The binder covers a patch of strands and loops on a beta/gamma crystallin 'Greek key' domain-containing protein from Onygenales. A run of charged side chains lies on one side of the patch, a loop with exposed backbone in the middle, and an aromatic and hydrophobic loop on the other side.

Target sequence: MKLATLMTLVLASASLSSAWHLQLYKDQNYKGKIHDRKGTLGQPCRNLEAKNKNQVESMHWDSGHWVTECRVRLYNAENCAGNSMANSGYGSWHLPAFSKKAKNKVNSYRVDCGLH

Starting binder sequence: DDAAIEALASGLLTFIYHSRNPEAISLAYNVLRVIDAYYDAEQRLEERDDPNGPEAQAERQRQRELVDEIERLFQIFLSAARAAGISVEPFFQ

Modelled complex:
């Protein structure tokens, strides 16, 4: 078996996580999904739909491809105004419950990637 | 379909990381931007209550158009990389 064949198999496995992925849930423990987005590049500020603002109690975050080093930043204000109230850092983030300061406070978010 | 798009995205990101050619890099970013628009359309389609309604059908049409645009922009990227003497095969198979 050639090295290129093994590299192809490894790349196929890596390609399953090439996009960042944000899942926001209305209830704790990942129940009641209200937002689900993914991408390969940074995403400018996005406001949650009006019915979903201030409703988020749990989330999954997958930072995606190693090249981009993407992070999600969560805001209480619309239009990502002011300081973010939470920042994922680099890597996966699994929050079955938000802290009191962040619970039911998310109104907007952005995705920032280091390569961009 | 999704597996092919994910592989394409991974190859483009890896190419951007290693390349020093600004035109090829710019064209690679253009493909990734359309891939991200495709993902947005996919998620809007998944949010529809009626999967056979006119809004869902519009999103499917949008996705078909975006796939065509991905293919078109990728060929432009390939043409530019090959004209610059860049081997792209290590990034795409």
């Amino acid at each position: 078996m050639k090295l290129a064949t093994l590299m192809t198999l490894v790349l196929a496995s890596a390609s399953l996580s090439s996009a960042w992925h944000l899942q926001l849930y209305k209830d704790q423990n990942y129940k009641g999904k209200i937002h689900d987005r993914k991408g390969t590049l940074g995403q400018p500020c996005r406001n949650l739909e009006a019915k979903n603002k201030n409703q988020v109690e749990s989330m999954h975050w997958d930072s995606g491809h190693w090249v981009t080093e993407c992070r999600v930043r969560l805001y209480n204000a619309e239009n990502c105004a002011g300081n973010s109230m939470a920042n994922s850092g680099y890597g996966s983030w699994h929050l079955p419950a938000f802290s009191k300061k962040a619970k039911n406070k998310v109104n907007s978010y952005r995705v920032d990637c280091g390569l961009h | 379909d999704d597996a092919a798009i994910e592989a394409l995205a991974s190859g483009l990101l890896t190419f951007i990381y290693h390349s020093r050619n600004p035109e090829a890099i710019s064209l690679a970013y253009n493909v990734l931007r359309v891939i991200d628009a495709y993902y947005d359309a996919e998620q809007r389609l998944e949010e529809r209550d009626d999967p056979n309604g006119p809004e869902a059908q519009a999103e499917r049409q949008r996705q078909r158009e975006l796939v065509d645009e991905i293919e078109r922009l990728f060929q432009i990227f390939l043409s530019a990389a090959r004209a610059a003497g860049i081997s792209v095969e290590p990034f795409f198979q």

The binder's first helix lies against target S18 and the H65–T68 loop. Its second helix crosses target G39–L41 and continues toward R37, R46 and E49. The structures and binding effects described here are a model's plausible guesses, and none has been measured. Each variant is compared with the parent sequence, the best design up to that point, and a mutation is carried forward only where stated.

A9Y replaces a small residue in binder helix 1 that only grazes target S18 and T40. The variant is predicted to bind far worse. The model finds no reliable placement for it, so there are no new contacts to read. Most likely the gap between helix and target is too narrow for a tyrosine ring.

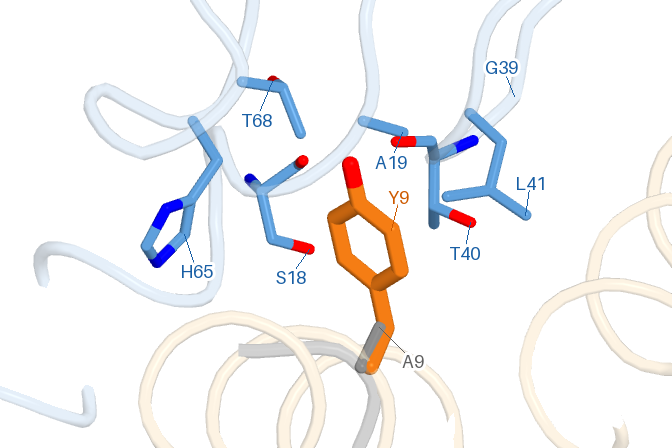
A9Y, laid onto the parent's pose near target S18, T40 and H65, with the old side chain in gray, the new one in orange and target residues in blue. In every panel, a dashed line is a polar contact in that particular model; the discussion ignores those that don't recur across predictions.

Further along helix 1, Y17I changes a tyrosine that rests against target W66 and V67. A weaker binder is expected. The isoleucine touches target V67 and L115 but misses W66, and the binder settles in a different position, with its L13 losing target V67. A short, branched side chain probably cannot replace a flat ring against the tryptophan.

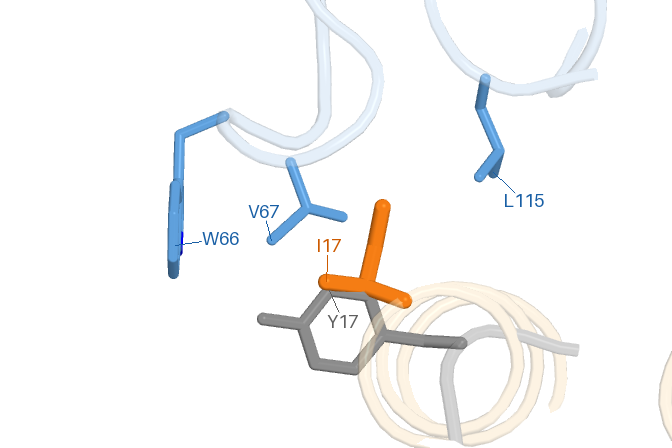
Y17I with target W66, V67 and L115.

L32I alters a helix 2 leucine that lies against target T40 and L41. Predicted binding is about the same. Isoleucine keeps both partners, which suggests that either shape supplies enough hydrophobic surface. Elsewhere the polar contacts trade off: binder D2 gains a salt bridge to target K38, while binder D40 loses its bridge to R46.

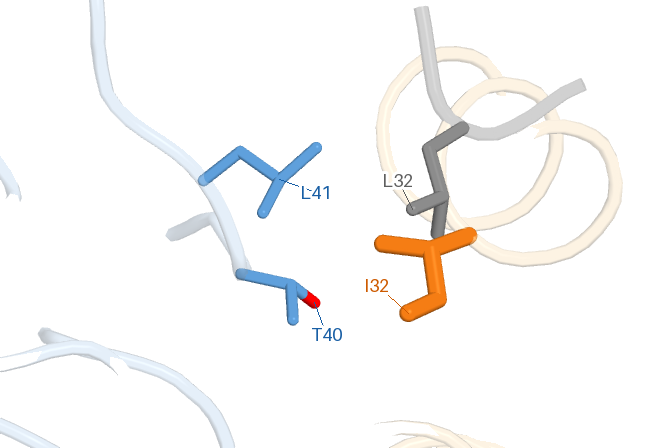
L32I with target T40 and L41.

R44E reverses the charge of a helix 2 residue that has no lasting contact with the target. This variant is predicted to bind better. The glutamate has no consistent partner either, so direct contacts do not explain the gain. One possibility is that negative charge suits a stretch of helix facing target R37 and R46. R44E joins the parent sequence.

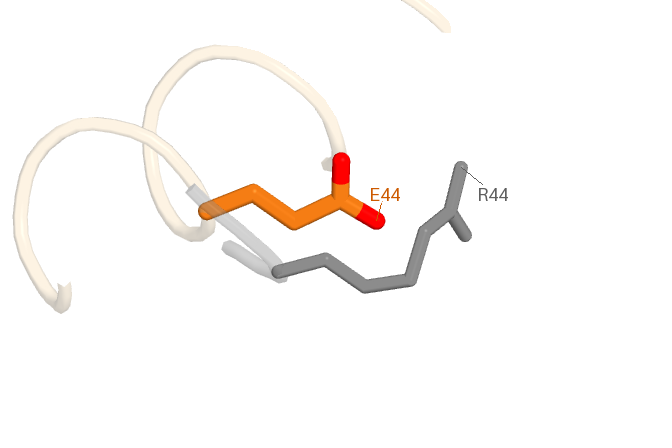
R44E, with no target residue close enough to be drawn.

D1P changes the binder's first residue, which does not regularly meet the target. The variant is expected to be neither stronger nor weaker. Proline also stays free of the interface, and this terminus seems to matter little.

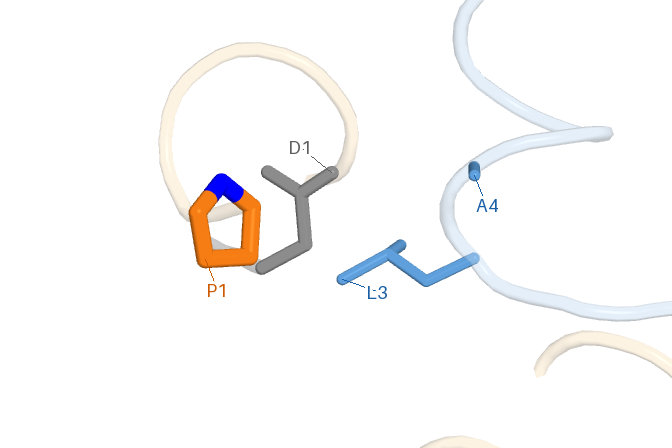
D1P with target L3 and A4.

Y17W returns to the helix 1 tyrosine, which in the current parent sequence touches target W66, V67 and H116. It is predicted to bind about equally well. Tryptophan gives up H116 but keeps W66 and V67. Taken with the isoleucine result, this suggests that an aromatic face matters more than the tyrosine hydroxyl.

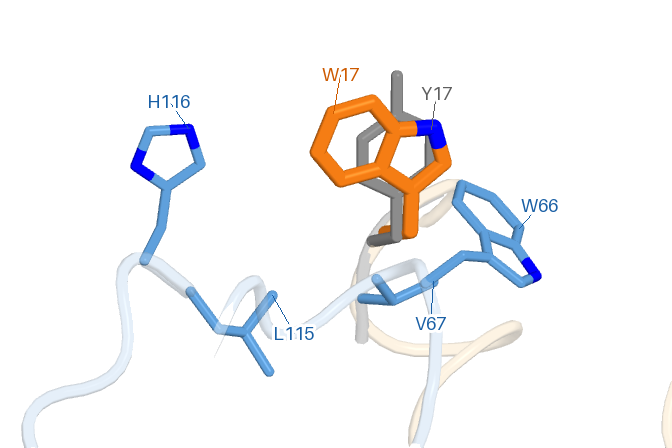
Y17W with target W66, V67, L115 and H116.

E6R swaps the charge of a helix 1 glutamate that forms a salt bridge with target K38 and a backbone hydrogen bond with S18. The prediction shows little change in binding. The bridge disappears and the backbone bond survives. The bridge is probably worth little, as is common for charge pairs exposed to water.

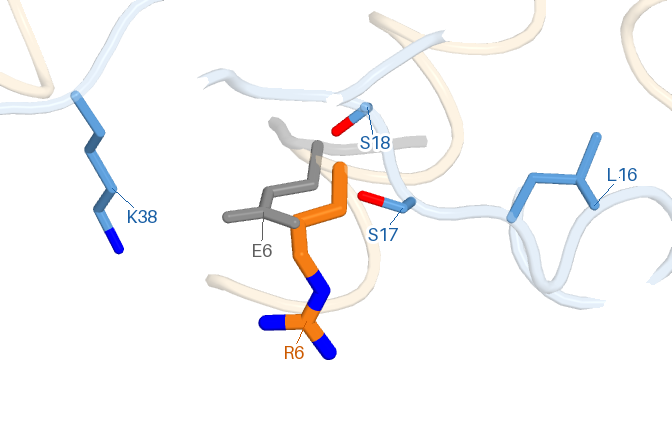
E6R with target L16, S17, S18 and K38.

One turn along, S10L replaces a serine that hydrogen-bonds to target H65. The variant is expected to be a weaker binder. Leucine touches target L16, S18 and H65 but cannot make the hydrogen bond, and binder L13 loses its contact with H65. The added bulk may disturb a close fit better served by a small polar group.

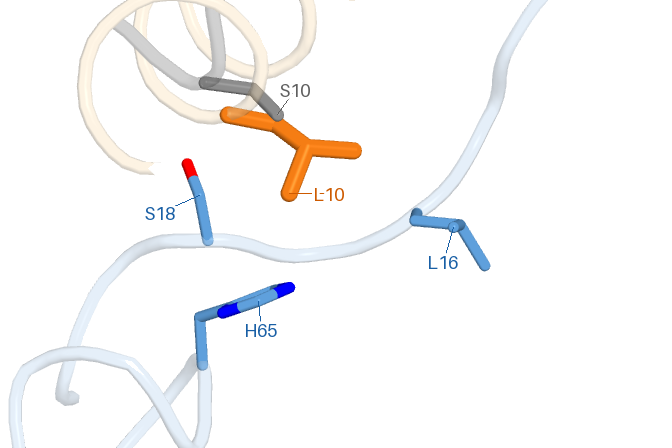
S10L with target L16, S18 and H65.

D36S shortens the helix 2 aspartate that sits against target G39 and T40, hydrogen-bonding to T40 and to the backbone of T40 and L41. It is predicted to bind far worse, and the model cannot dock it with confidence. A carboxylate can accept hydrogen bonds from neighboring backbone NH groups at once, and serine probably lacks the acceptors and reach to do that job.

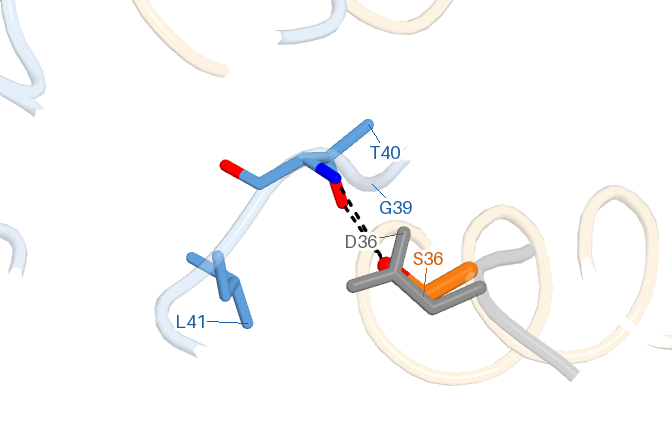
D36S with target G39, T40 and L41.

D36N keeps the size of the same aspartate, which grips the target's G39–L41 loop, but turns it into a neutral amide. A much weaker binder is expected, again with no trustworthy placement. Asparagine loses the charge and replaces an acceptor oxygen with a donor. Together with D36S, this implies that the loop needs the carboxylate itself.

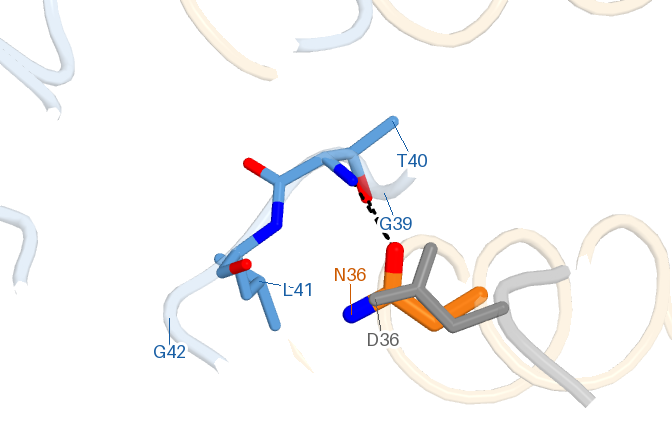
D36N with target G39, T40, L41 and G42.

T14L enlarges a helix 1 residue that only brushes target H65, W66 and V67. The variant is predicted to bind much as the parent sequence does. Leucine makes fuller contact with H65 and W66, so there appears to be room here, but the extra surface brings no clear benefit.

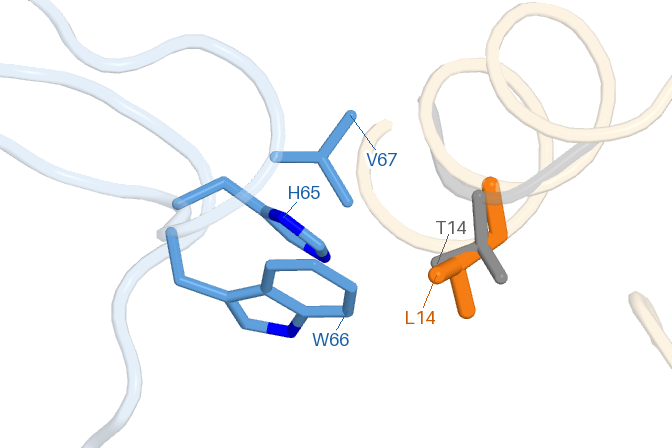
T14L with target H65, W66 and V67.

E47K reverses a helix 2 charge that pairs with target R37. Expected binding strength stays about level. The lysine now faces a like charge in R37 but forms a salt bridge with target E49, while binder E44 takes over the pairing with R37. With both signs available on the target, the changes plausibly cancel.

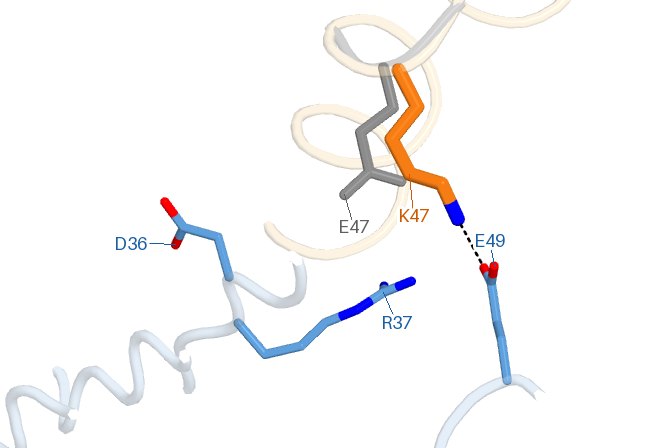
E47K with target D36, R37 and E49.

Y17M puts a flexible hydrophobic chain in place of the ring that meets target W66, V67 and H116. It is predicted to bind worse. Methionine retains only V67, and new contacts elsewhere, including a hydrogen bond from binder T14 to target H65, do not compensate. Both nonaromatic replacements lose W66 and fare worse, while tryptophan keeps it and holds level, pointing to contact between rings as the useful feature.

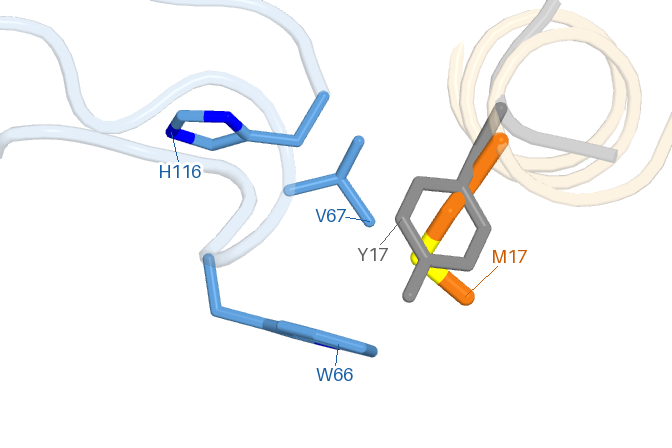
Y17M with target W66, V67 and H116.

In helix 3, E71A trims a glutamate with no regular partner on the target. The variant is expected to be an equally strong binder. Alanine makes no lasting contact either, consistent with a position outside the working interface.

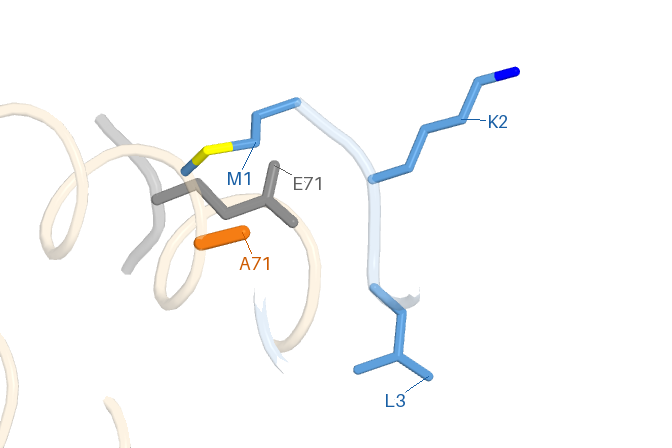
E71A with target M1, K2 and L3.

L13M changes a helix 1 leucine that nestles against target H65 and T68. The model predicts worse binding. Methionine keeps those partners and also reaches target S18 and T40, so lost contacts are not the explanation. The longer, more flexible chain may fit less snugly or cost more to hold still.

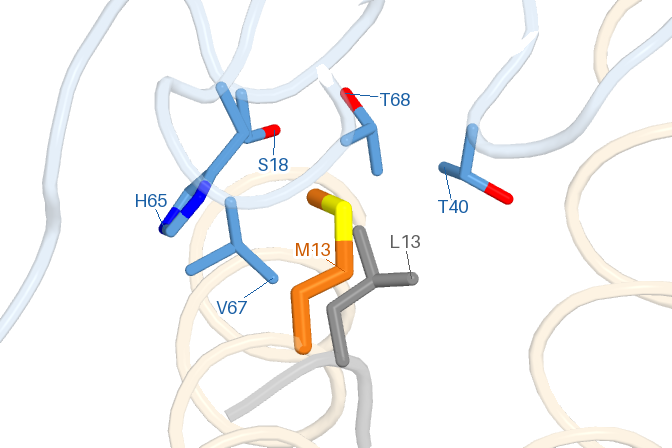
L13M with target S18, T40, H65, V67 and T68.

I35L rearranges a helix 2 side chain that just skims target T40. Binding is predicted to be essentially unchanged. Leucine touches T40 just as lightly. Binder E6 loses its links to target S18 and K38, and binder S10 its hydrogen bond to H65. That bond may therefore be dispensable, which makes bulk the likelier problem in S10L.

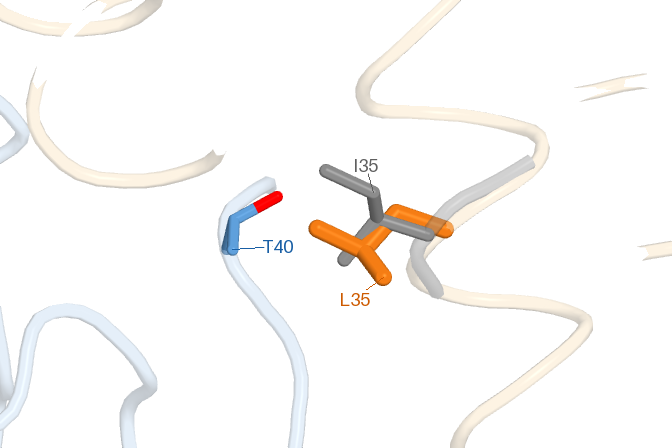
I35L with target T40.

Q93R adds positive charge at the binder's C-terminus, where the glutamine has no persistent target contact. The variant is expected to bind about as strongly as the parent sequence. Arginine grazes target L9, V10 and S13, probably too lightly to matter.

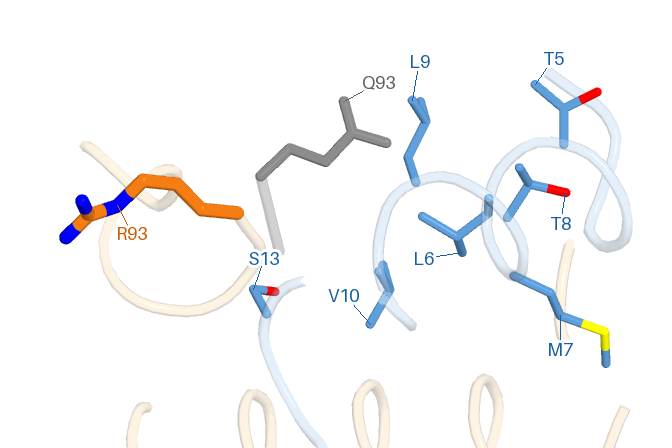
Q93R with target T5 through V10 and S13.

Q93D puts negative charge on that same unengaged terminal residue. This one is expected to be a weaker binder. Aspartate brushes target T8, L9, L11 and A12, and these faint contacts do not explain the loss. A short acid may suit this largely hydrophobic stretch less well than the longer glutamine or arginine, but that is speculative.

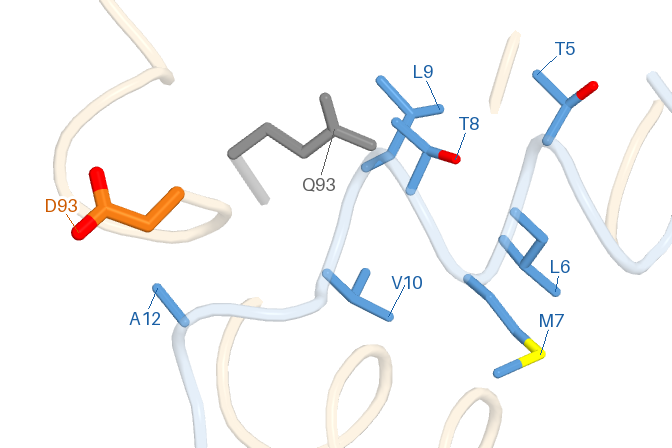
Q93D with target T5 through V10 and A12.

Q43G removes a helix 2 side chain that leans on target D36 and R37. The variant is predicted to bind better. Glycine only grazes those residues, and the binder repositions. Binder E44 now forms a salt bridge with target R37, though it also comes near the like charge of E49, and binder E46 pairs with target K33. Glycine usually destabilizes a helix, but here the freed space probably lets the acidic residues reach their partners. Q43G is carried forward.

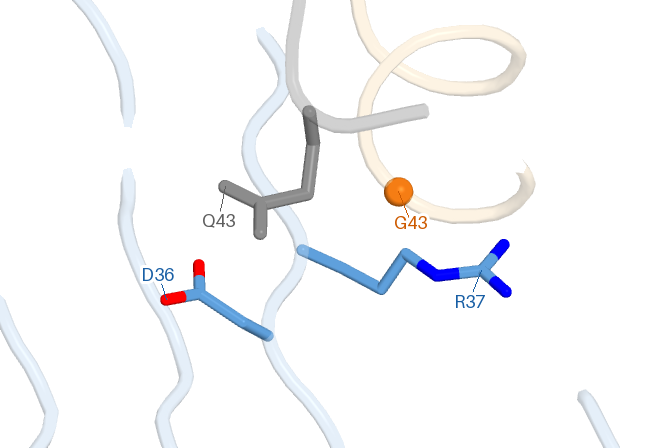
Q43G with target D36 and R37.

The best design overall carries R44E and Q43G. It is predicted to bind far better than the starting binder, and its interface is modelled with confidence.

Final binder sequence: DDAAIEALASGLLTFIYHSRNPEAISLAYNVLRVIDAYYDAEGELEERDDPNGPEAQAERQRQRELVDEIERLFQIFLSAARAAGISVEPFFQ

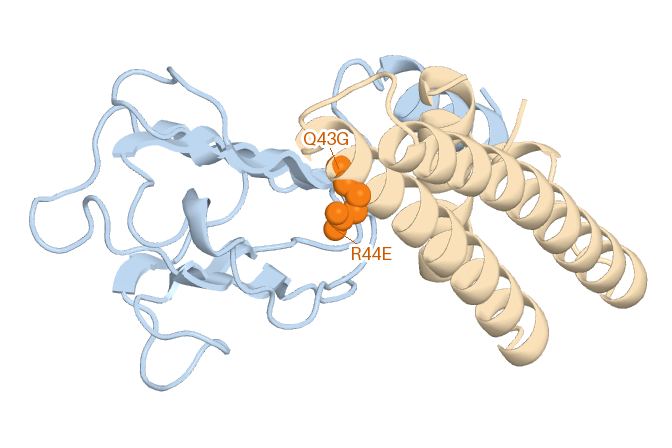
The final complex, with the target in pale blue, the binder in pale orange and the side chains that differ from the start as orange spheres.

Against this target, the predictions favor an aspartate at binder position 36 to hold the backbone of target T40 and L41, with neither serine nor asparagine able to substitute. Binder Y29, L32 and Y39 surround it with hydrophobic contacts, and position 32 also accepts isoleucine. On helix 1, they favor a small residue at 9, serine over leucine at 10, leucine over methionine at 13, and tyrosine or tryptophan at 17 against target W66 and V67.

Toward the end of helix 2, the predictions favor glycine over glutamine at 43 and glutamate over arginine at 44. In the final model, binder D40, E44, E46, E47 and D49 form an acidic face that meets target K33, R37, R46 and K51, although single salt bridges, such as those from binder E6 or E47, appear replaceable. The changes to avoid are bulk at 9 or 10, an aliphatic side chain at 17, aspartate at the C-terminus and, above all, loss of the carboxylate at 36.